Reading side-chain swaps in a nanobody against a SnoaL-like domain

The target is a SnoaL-like domain protein from Comamonadaceae: MSDSPHSGLSDAQAAAVQAACASVVARYCHCADAREHAAFAELFAPDGVWTRPGMAMRGRDEIRRFMDARPTDHVTRHVCGSIHVEVIDQGHARGLSYTTVYRDPAYGGTGPAKLVQPQMVVDYRDEFVRIDGRWHIGARHTTVVFSDQA

The starting binder is a 126-residue nanobody: EVQLVESGGGLVQAGDSLRLSCTASGRTSDIPVTAWFRQAPGKEREFVSVISWFVGYTDYADSVRGRFSISADSAKNTVYLQMNSLKPEDTAVYYCAVARVLRISEAGRPGAYDHWGQGTQVTVSS

A model of the two together, with the target as the first chain:
Amino acid sequence: MSDSPHSGLSDAQAAAVQAACASVVARYCHCADAREHAAFAELFAPDGVWTRPGMAMRGRDEIRRFMDARPTDHVTRHVCGSIHVEVIDQGHARGLSYTTVYRDPAYGGTGPAKLVQPQMVVDYRDEFVRIDGRWHIGARHTTVVFSDQA
Amino acid sequence: EVQLVESGGGLVQAGDSLRLSCTASGRTSDIPVTAWFRQAPGKEREFVSVISWFVGYTDYADSVRGRFSISADSAKNTVYLQMNSLKPEDTAVYYCAVARVLRISEAGRPGAYDHWGQGTQVTVSS
Repeated sequence: MSDSPHSGLSDAQAAAVQAACASVVARYCHCADAREHAAFAELFAPDGVWTRPGMAMRGRDEIRRFMDARPTDHVTRHVCGSIHVEVIDQGHARGLSYTTVYRDPAYGGTGPAKLVQPQMVVDYRDEFVRIDGRWHIGARHTTVVFSDQA
Repeated sequence: EVQLVESGGGLVQAGDSLRLSCTASGRTSDIPVTAWFRQAPGKEREFVSVISWFVGYTDYADSVRGRFSISADSAKNTVYLQMNSLKPEDTAVYYCAVARVLRISEAGRPGAYDHWGQGTQVTVSS
């Protein structure tokens, strides 16, 4: 059908998709760390799937419920990097990224949180979907590669 | 291969507290989800509480929320159910059950769990 490497997208269009999907990955980290859980859930498609060890969530309501259950006295930073985005077509892309998570589980509420070794390093395997002109996570599969609990 | 042993049940008065334990043995390293169910005479098993300890997620049935709390000690392969302000309607056999993965909306479904304990009786007199 199309002999374009990006299924009918120009190189510039493909680069824009890669940037938009990478922005979703970064916004996930910011929303999680800022406890913006409604905005976090909206990063997923309405029927989006998120799997991680011991948990599976389908749809924004389940994702929001999971995020709302997080302890309020923890401080986290999700530091994302090594973001690779493969563009499939105008409405679909795949992602692979690494995220290092720092956490202070006993933060008292003032000043800098305690610097400790990372809680974990995870791989995210993402399927992105475009809905109404915006890119969302259709599926996120989380693998814990390093854990302070290992 | 996984074996679950509940303990801590007994006869108590209304308003008392009781702590149940569910200890797992066998191949337990990949089983981070533990739930409590209870079954009163003549009724179906009903969901009480669940924990996915690796991610720190907990949930409760509305009938026990605020009175019961679930916690885990992963070093001992043990999950606890602390039951405060007990009522006669809490009388039941309490079962623990485990799963490898929790689907949040499936927590109340007995079929979501792979292994079950034998149960421990809790009786609350008025």

The site centers on the target's Pro53 to Met57, where a loop runs into a strand, and a helix carrying Glu62, Arg65, Phe66 and Ala69. The nanobody meets it mainly through CDR2 and CDR3. Numbering runs sequentially along each chain, with no antibody scheme. All structures here are computed rather than measured, so every effect on binding is a prediction.

For this binder, swapping isoleucine 104 to phenylalanine is predicted to hinder binding severely. Ile104, in CDR3, nestles among the target's Met55, Met57, Glu62, Arg65 and Phe66. With the ring there, no reliable bound arrangement emerges, perhaps because it fits that space poorly.

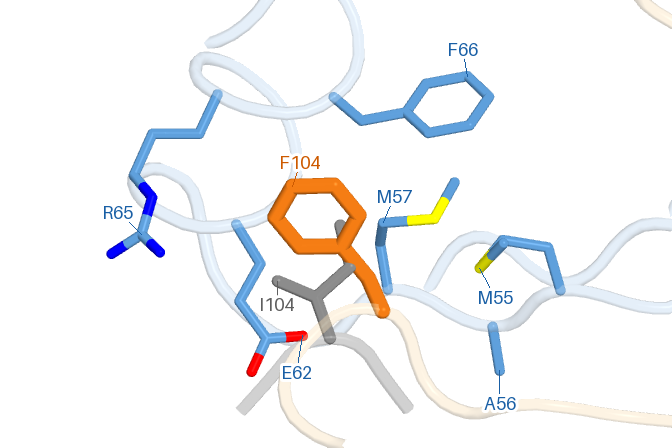
Isoleucine 104 to phenylalanine near the target's Met55, Met57 and Phe66, with the old side chain gray, the new one orange and target residues blue. Each close-up shows one of several predicted models, with close polar atoms joined by dashes; a bond that most other predictions lack is treated as absent in the text.

Carrying isoleucine 104 to glycine, the binder is expected to attach far less firmly. Its placement is again uncertain. Glycine leaves nothing to bury against the target's methionines and Phe66, and it may also loosen the loop.

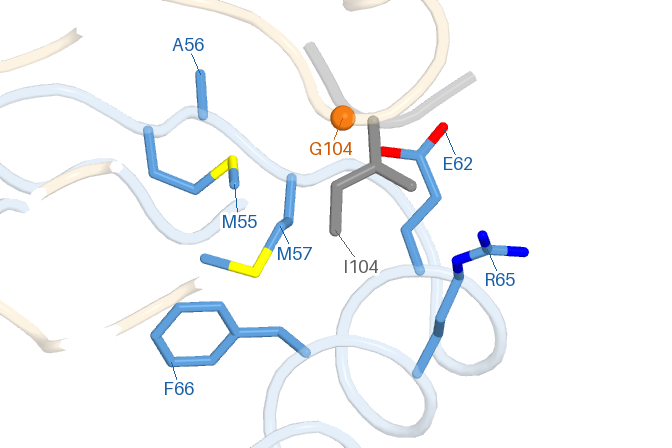
Isoleucine 104 to glycine, with the target's Met55, Met57 and Phe66.

Given isoleucine 104 to valine, the model expects greatly diminished binding and cannot place the variant with confidence. Valine keeps the branched, greasy character and is only one carbon smaller, which suggests that this spot demands a close match in shape.

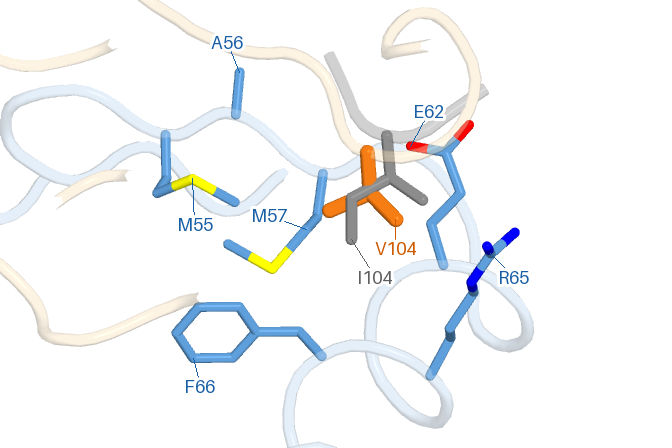
Isoleucine 104 to valine, with the target's Met55, Met57 and Phe66.

With tyrosine 57 to serine, predicted binding deteriorates sharply relative to the running best, still the starting design. The CDR2 tyrosine lies against the target's Met55, Phe66 and Ala69. The variant has no dependable pose, plausibly because serine is too small and polar to cover that hydrophobic surface.

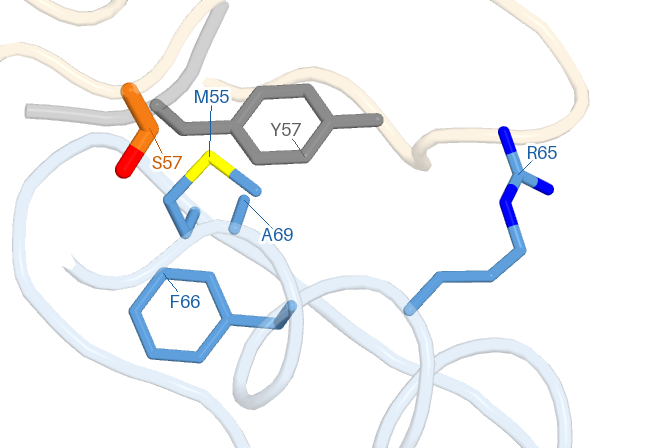
Tyrosine 57 to serine, laid onto the earlier design's pose, with the target's Met55, Phe66 and Ala69.

Leucine 102 to phenylalanine is likely a major setback. Leu102 in CDR3 makes backbone hydrogen bonds with the target's Gly54 and Ala56 while touching Met55. A bulky ring might disturb that pairing, though the variant's placement is too uncertain to tell.

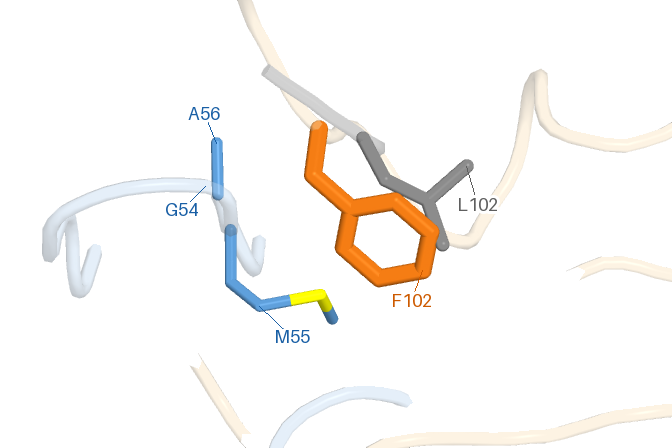
Leucine 102 to phenylalanine, laid onto the earlier design's pose, with the target's Gly54, Met55 and Ala56.

For this binder, serine 52 to asparagine is predicted to help binding. Ser52 in CDR2 hydrogen bonds to the backbone of the target's Gly54 and touches Met55. Asparagine keeps those contacts and also bonds to the Pro53 backbone, so its longer amide seems well suited to this loop. Elsewhere, the binder's Val101 gains contact with Gly54, and its Arg103 forms a salt bridge with the target's Glu62. This variant becomes the running best.

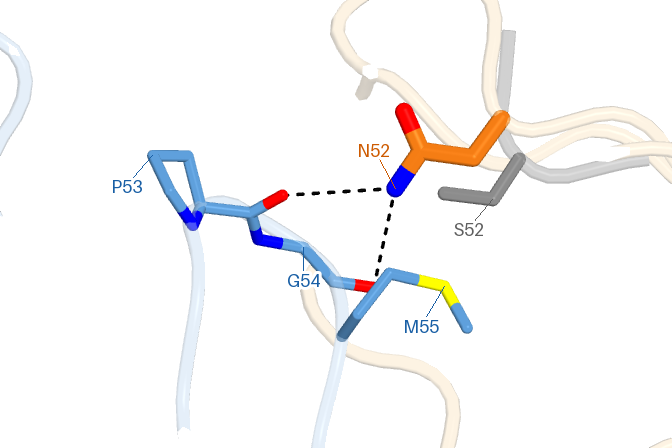
Serine 52 to asparagine, with the target's Pro53, Gly54 and Met55.

Carrying serine 105 to methionine, the binder should attach less firmly, by the model's estimate. The CDR3 serine hydrogen bonds to the target's Glu62. Methionine merely rests against that glutamate, and trading a polar partner for a greasy neighbor probably explains the loss.

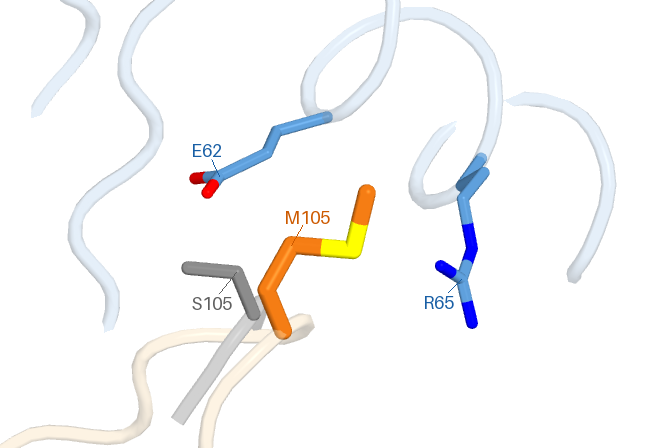
Serine 105 to methionine, with the target's Glu62 and Arg65.

Given isoleucine 104 to phenylalanine, now alongside Asn52, the model expects much weaker binding. Here the isoleucine touches the target's Met55, Met57 and Phe66. The ring keeps those, reaches Glu62 and Arg65, and comes with a backbone hydrogen bond to Ala56. However, the binder's Asn52 loses its Gly54 bond and its Met55 contact. The ring may be displacing the neighboring CDR2, although the contacts alone hardly explain so large a drop.

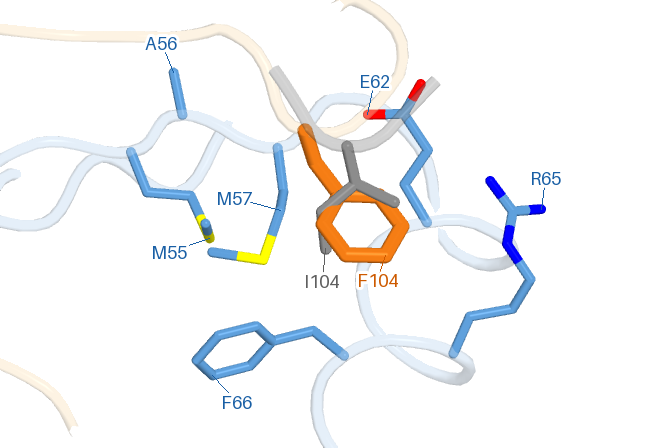
Isoleucine 104 to phenylalanine in the Asn52 design, with the target's Met55, Met57, Glu62, Arg65 and Phe66.

With glycine 56 to aspartate, predicted binding improves over the running best. This CDR2 glycine has no steady contact with the target. Aspartate forms a salt bridge with the target's Arg103 (distinct from the binder's Arg103) and a hydrogen bond with the target's Gln119. An idle position apparently gains from offering a negative charge to a nearby positive one. Asp56 joins Asn52 in the running best.

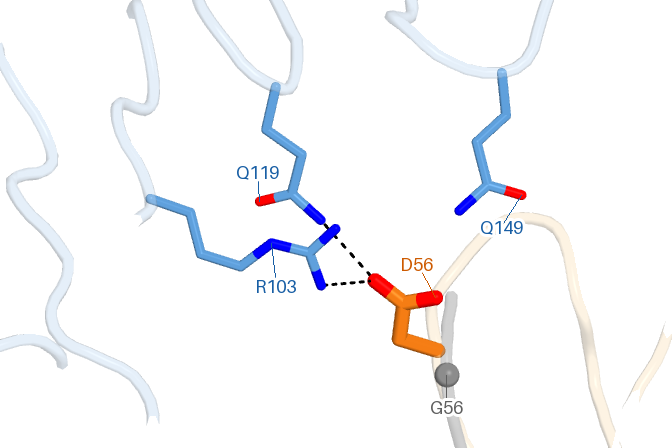
Glycine 56 to aspartate, with the target's Arg103, Gln119 and Gln149.

Leucine 102 to methionine is likely a setback. The backbone bonds to the target's Gly54 and Ala56 survive, as does the Met55 contact, and the binder's Val101 now touches Met55 too. The losses lie farther off: the binder's Val33 leaves Gly54, Asp56 loses its bond to Gln119, and Asp59 loses a salt bridge with the target's Arg65. Taken with the phenylalanine result, this suggests that leucine's shape helps seat the whole binder.

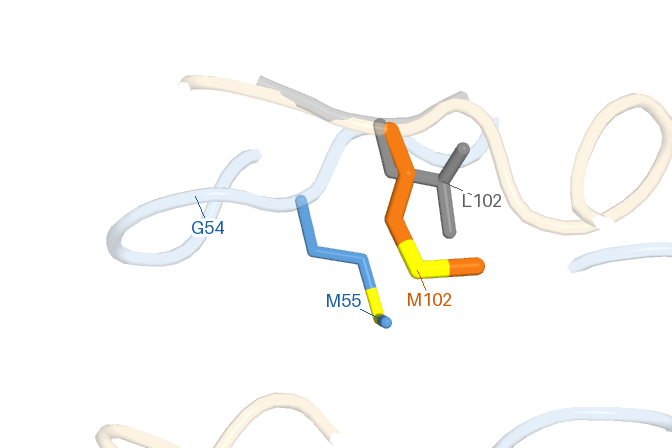
Leucine 102 to methionine, with the target's Gly54 and Met55.

For this binder, proline 32 to leucine is predicted to strengthen binding. The CDR1 proline only grazes the target's Gly54, whereas leucine settles against both Pro53 and Gly54. The binder's Asn52 gives up its Gly54 hydrogen bond, but the added nonpolar cover seems to outweigh that. The running best now carries Leu32, Asn52 and Asp56.

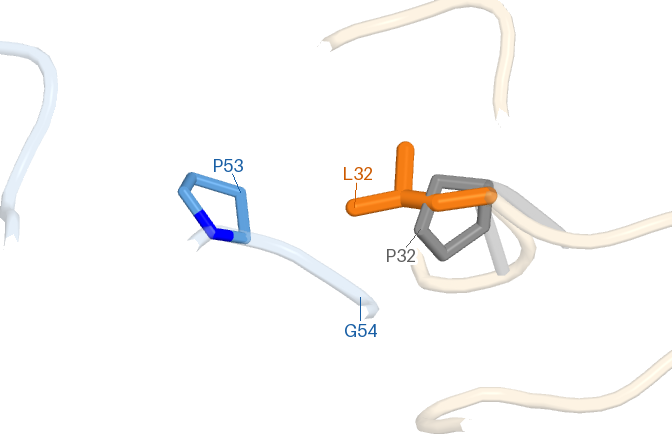
Proline 32 to leucine, with the target's Pro53 and Gly54.

Carrying arginine 103 to methionine, the binder is expected to hold less firmly. Its CDR3 arginine lies against the target's Arg58 and Glu62, close to a like charge on the first and salt-bridged to the second. Methionine touches only Ala56. The repulsion is gone and the binder's Asn52 regains its Gly54 bond, so the salt bridge and lost packing appear to be worth more than those gains.

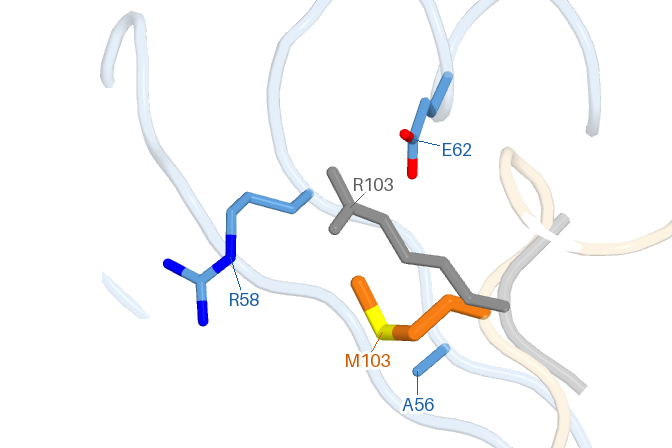
Arginine 103 to methionine in the binder, with the target's Ala56, Arg58 and Glu62.

Given valine 101 to threonine, the model expects essentially unaltered binding. Both of these similarly shaped side chains touch the target's Gly54 from CDR3. Threonine adds a hydrogen bond to the Met55 backbone, and the binder's Asn52 recovers its Gly54 bond. The cost of stripping water from a hydroxyl may cancel the benefit. The running best keeps valine.

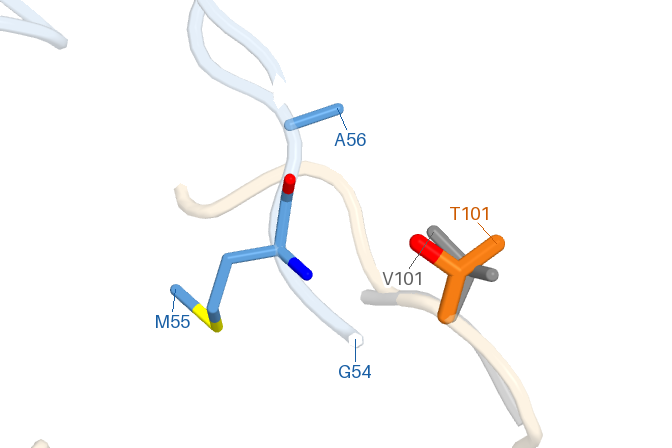
Valine 101 to threonine, with the target's Gly54, Met55 and Ala56.

With serine 105 to glutamate, predicted binding deteriorates against the running best. The hydrogen bond to the target's Glu62 gives way to a contact between two negative charges. The binder's Ile104 also loses touch with Glu62 and Arg65, consistent with repulsion nudging CDR3 off the helix. Asn52 regains its Gly54 bond, evidently without making up the difference.

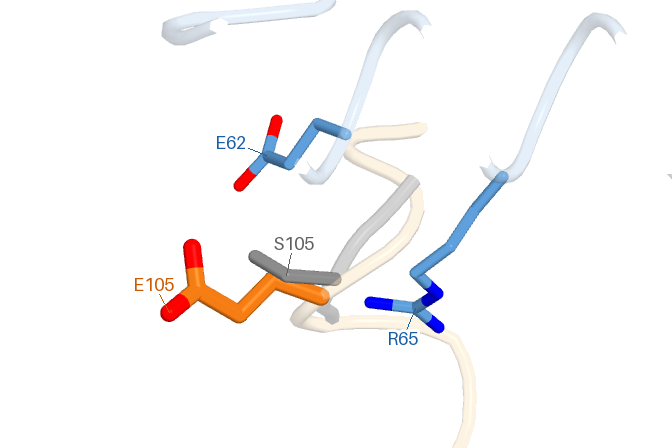
Serine 105 to glutamate, with the target's Glu62 and Arg65.

Serine 105 to arginine is likely a large setback. A positive charge might seem a natural partner for the target's Glu62, but the binder shifts position. Arg105 instead lies against the target's Asp47, with a hydrogen bond involving backbone. The binder's Asp59 loses its salt bridge to Arg65, and its Arg103 moves away from Arg58. Every longer side chain tried at 105 forfeits the hydrogen bond to Glu62, which suggests a need for something small and polar.

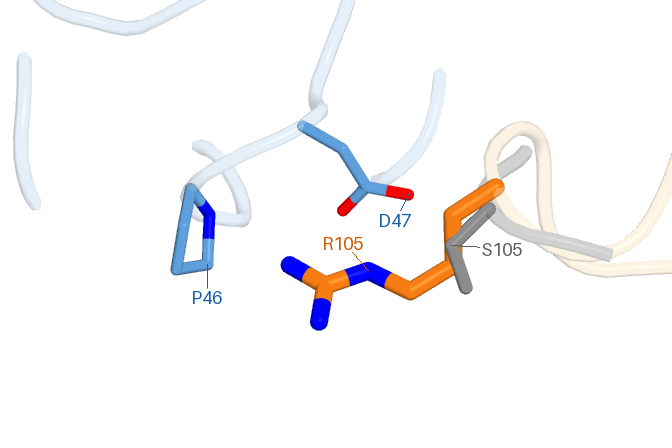
Serine 105 to arginine, with the old binder laid onto the new pose, near the target's Pro46 and Asp47.

The best design overall combines serine 52 to asparagine, glycine 56 to aspartate and proline 32 to leucine. It is predicted to bind far better than the start, with moderate confidence in the modeled interface: EVQLVESGGGLVQAGDSLRLSCTASGRTSDILVTAWFRQAPGKEREFVSVINWFVDYTDYADSVRGRFSISADSAKNTVYLQMNSLKPEDTAVYYCAVARVLRISEAGRPGAYDHWGQGTQVTVSS

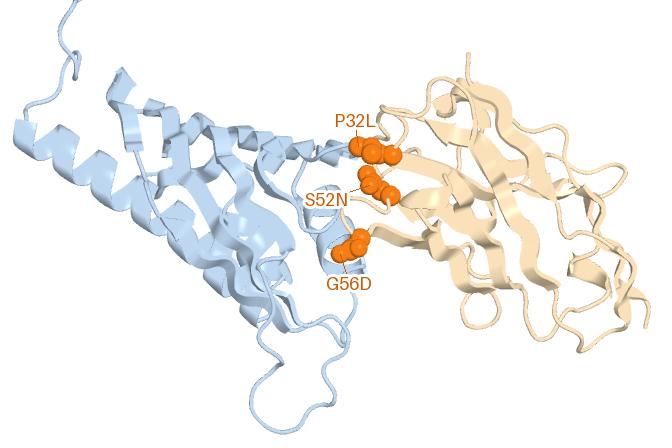
The whole final complex, with the target pale blue, the binder pale orange and the side chains that differ from the start as orange spheres.

For this target, the predictions favor a closely fitted hydrophobic center. That means the binder's Ile104 against the target's Met55, Met57 and Phe66, the broad ring of Tyr57 over Met55, Phe66 and Ala69, and Leu102 with its backbone paired to Gly54 and Ala56. At the target's Pro53 and Gly54, they favor a nonpolar leucine at binder position 32 and a backbone-bonding asparagine at 52, while 101 accepts valine or threonine.

Around that center, they favor complementary polar groups: the binder's Asp56 facing the target's Arg103, and the binder's Arg103 and small Ser105 facing Glu62. The changes they disfavor are resizing 104, replacing Leu102, shrinking 57, removing the charge at 103, and putting a long side chain of any charge at 105. Extra contacts at a swapped residue do not by themselves signal better predicted binding, so check what happens across the rest of the interface.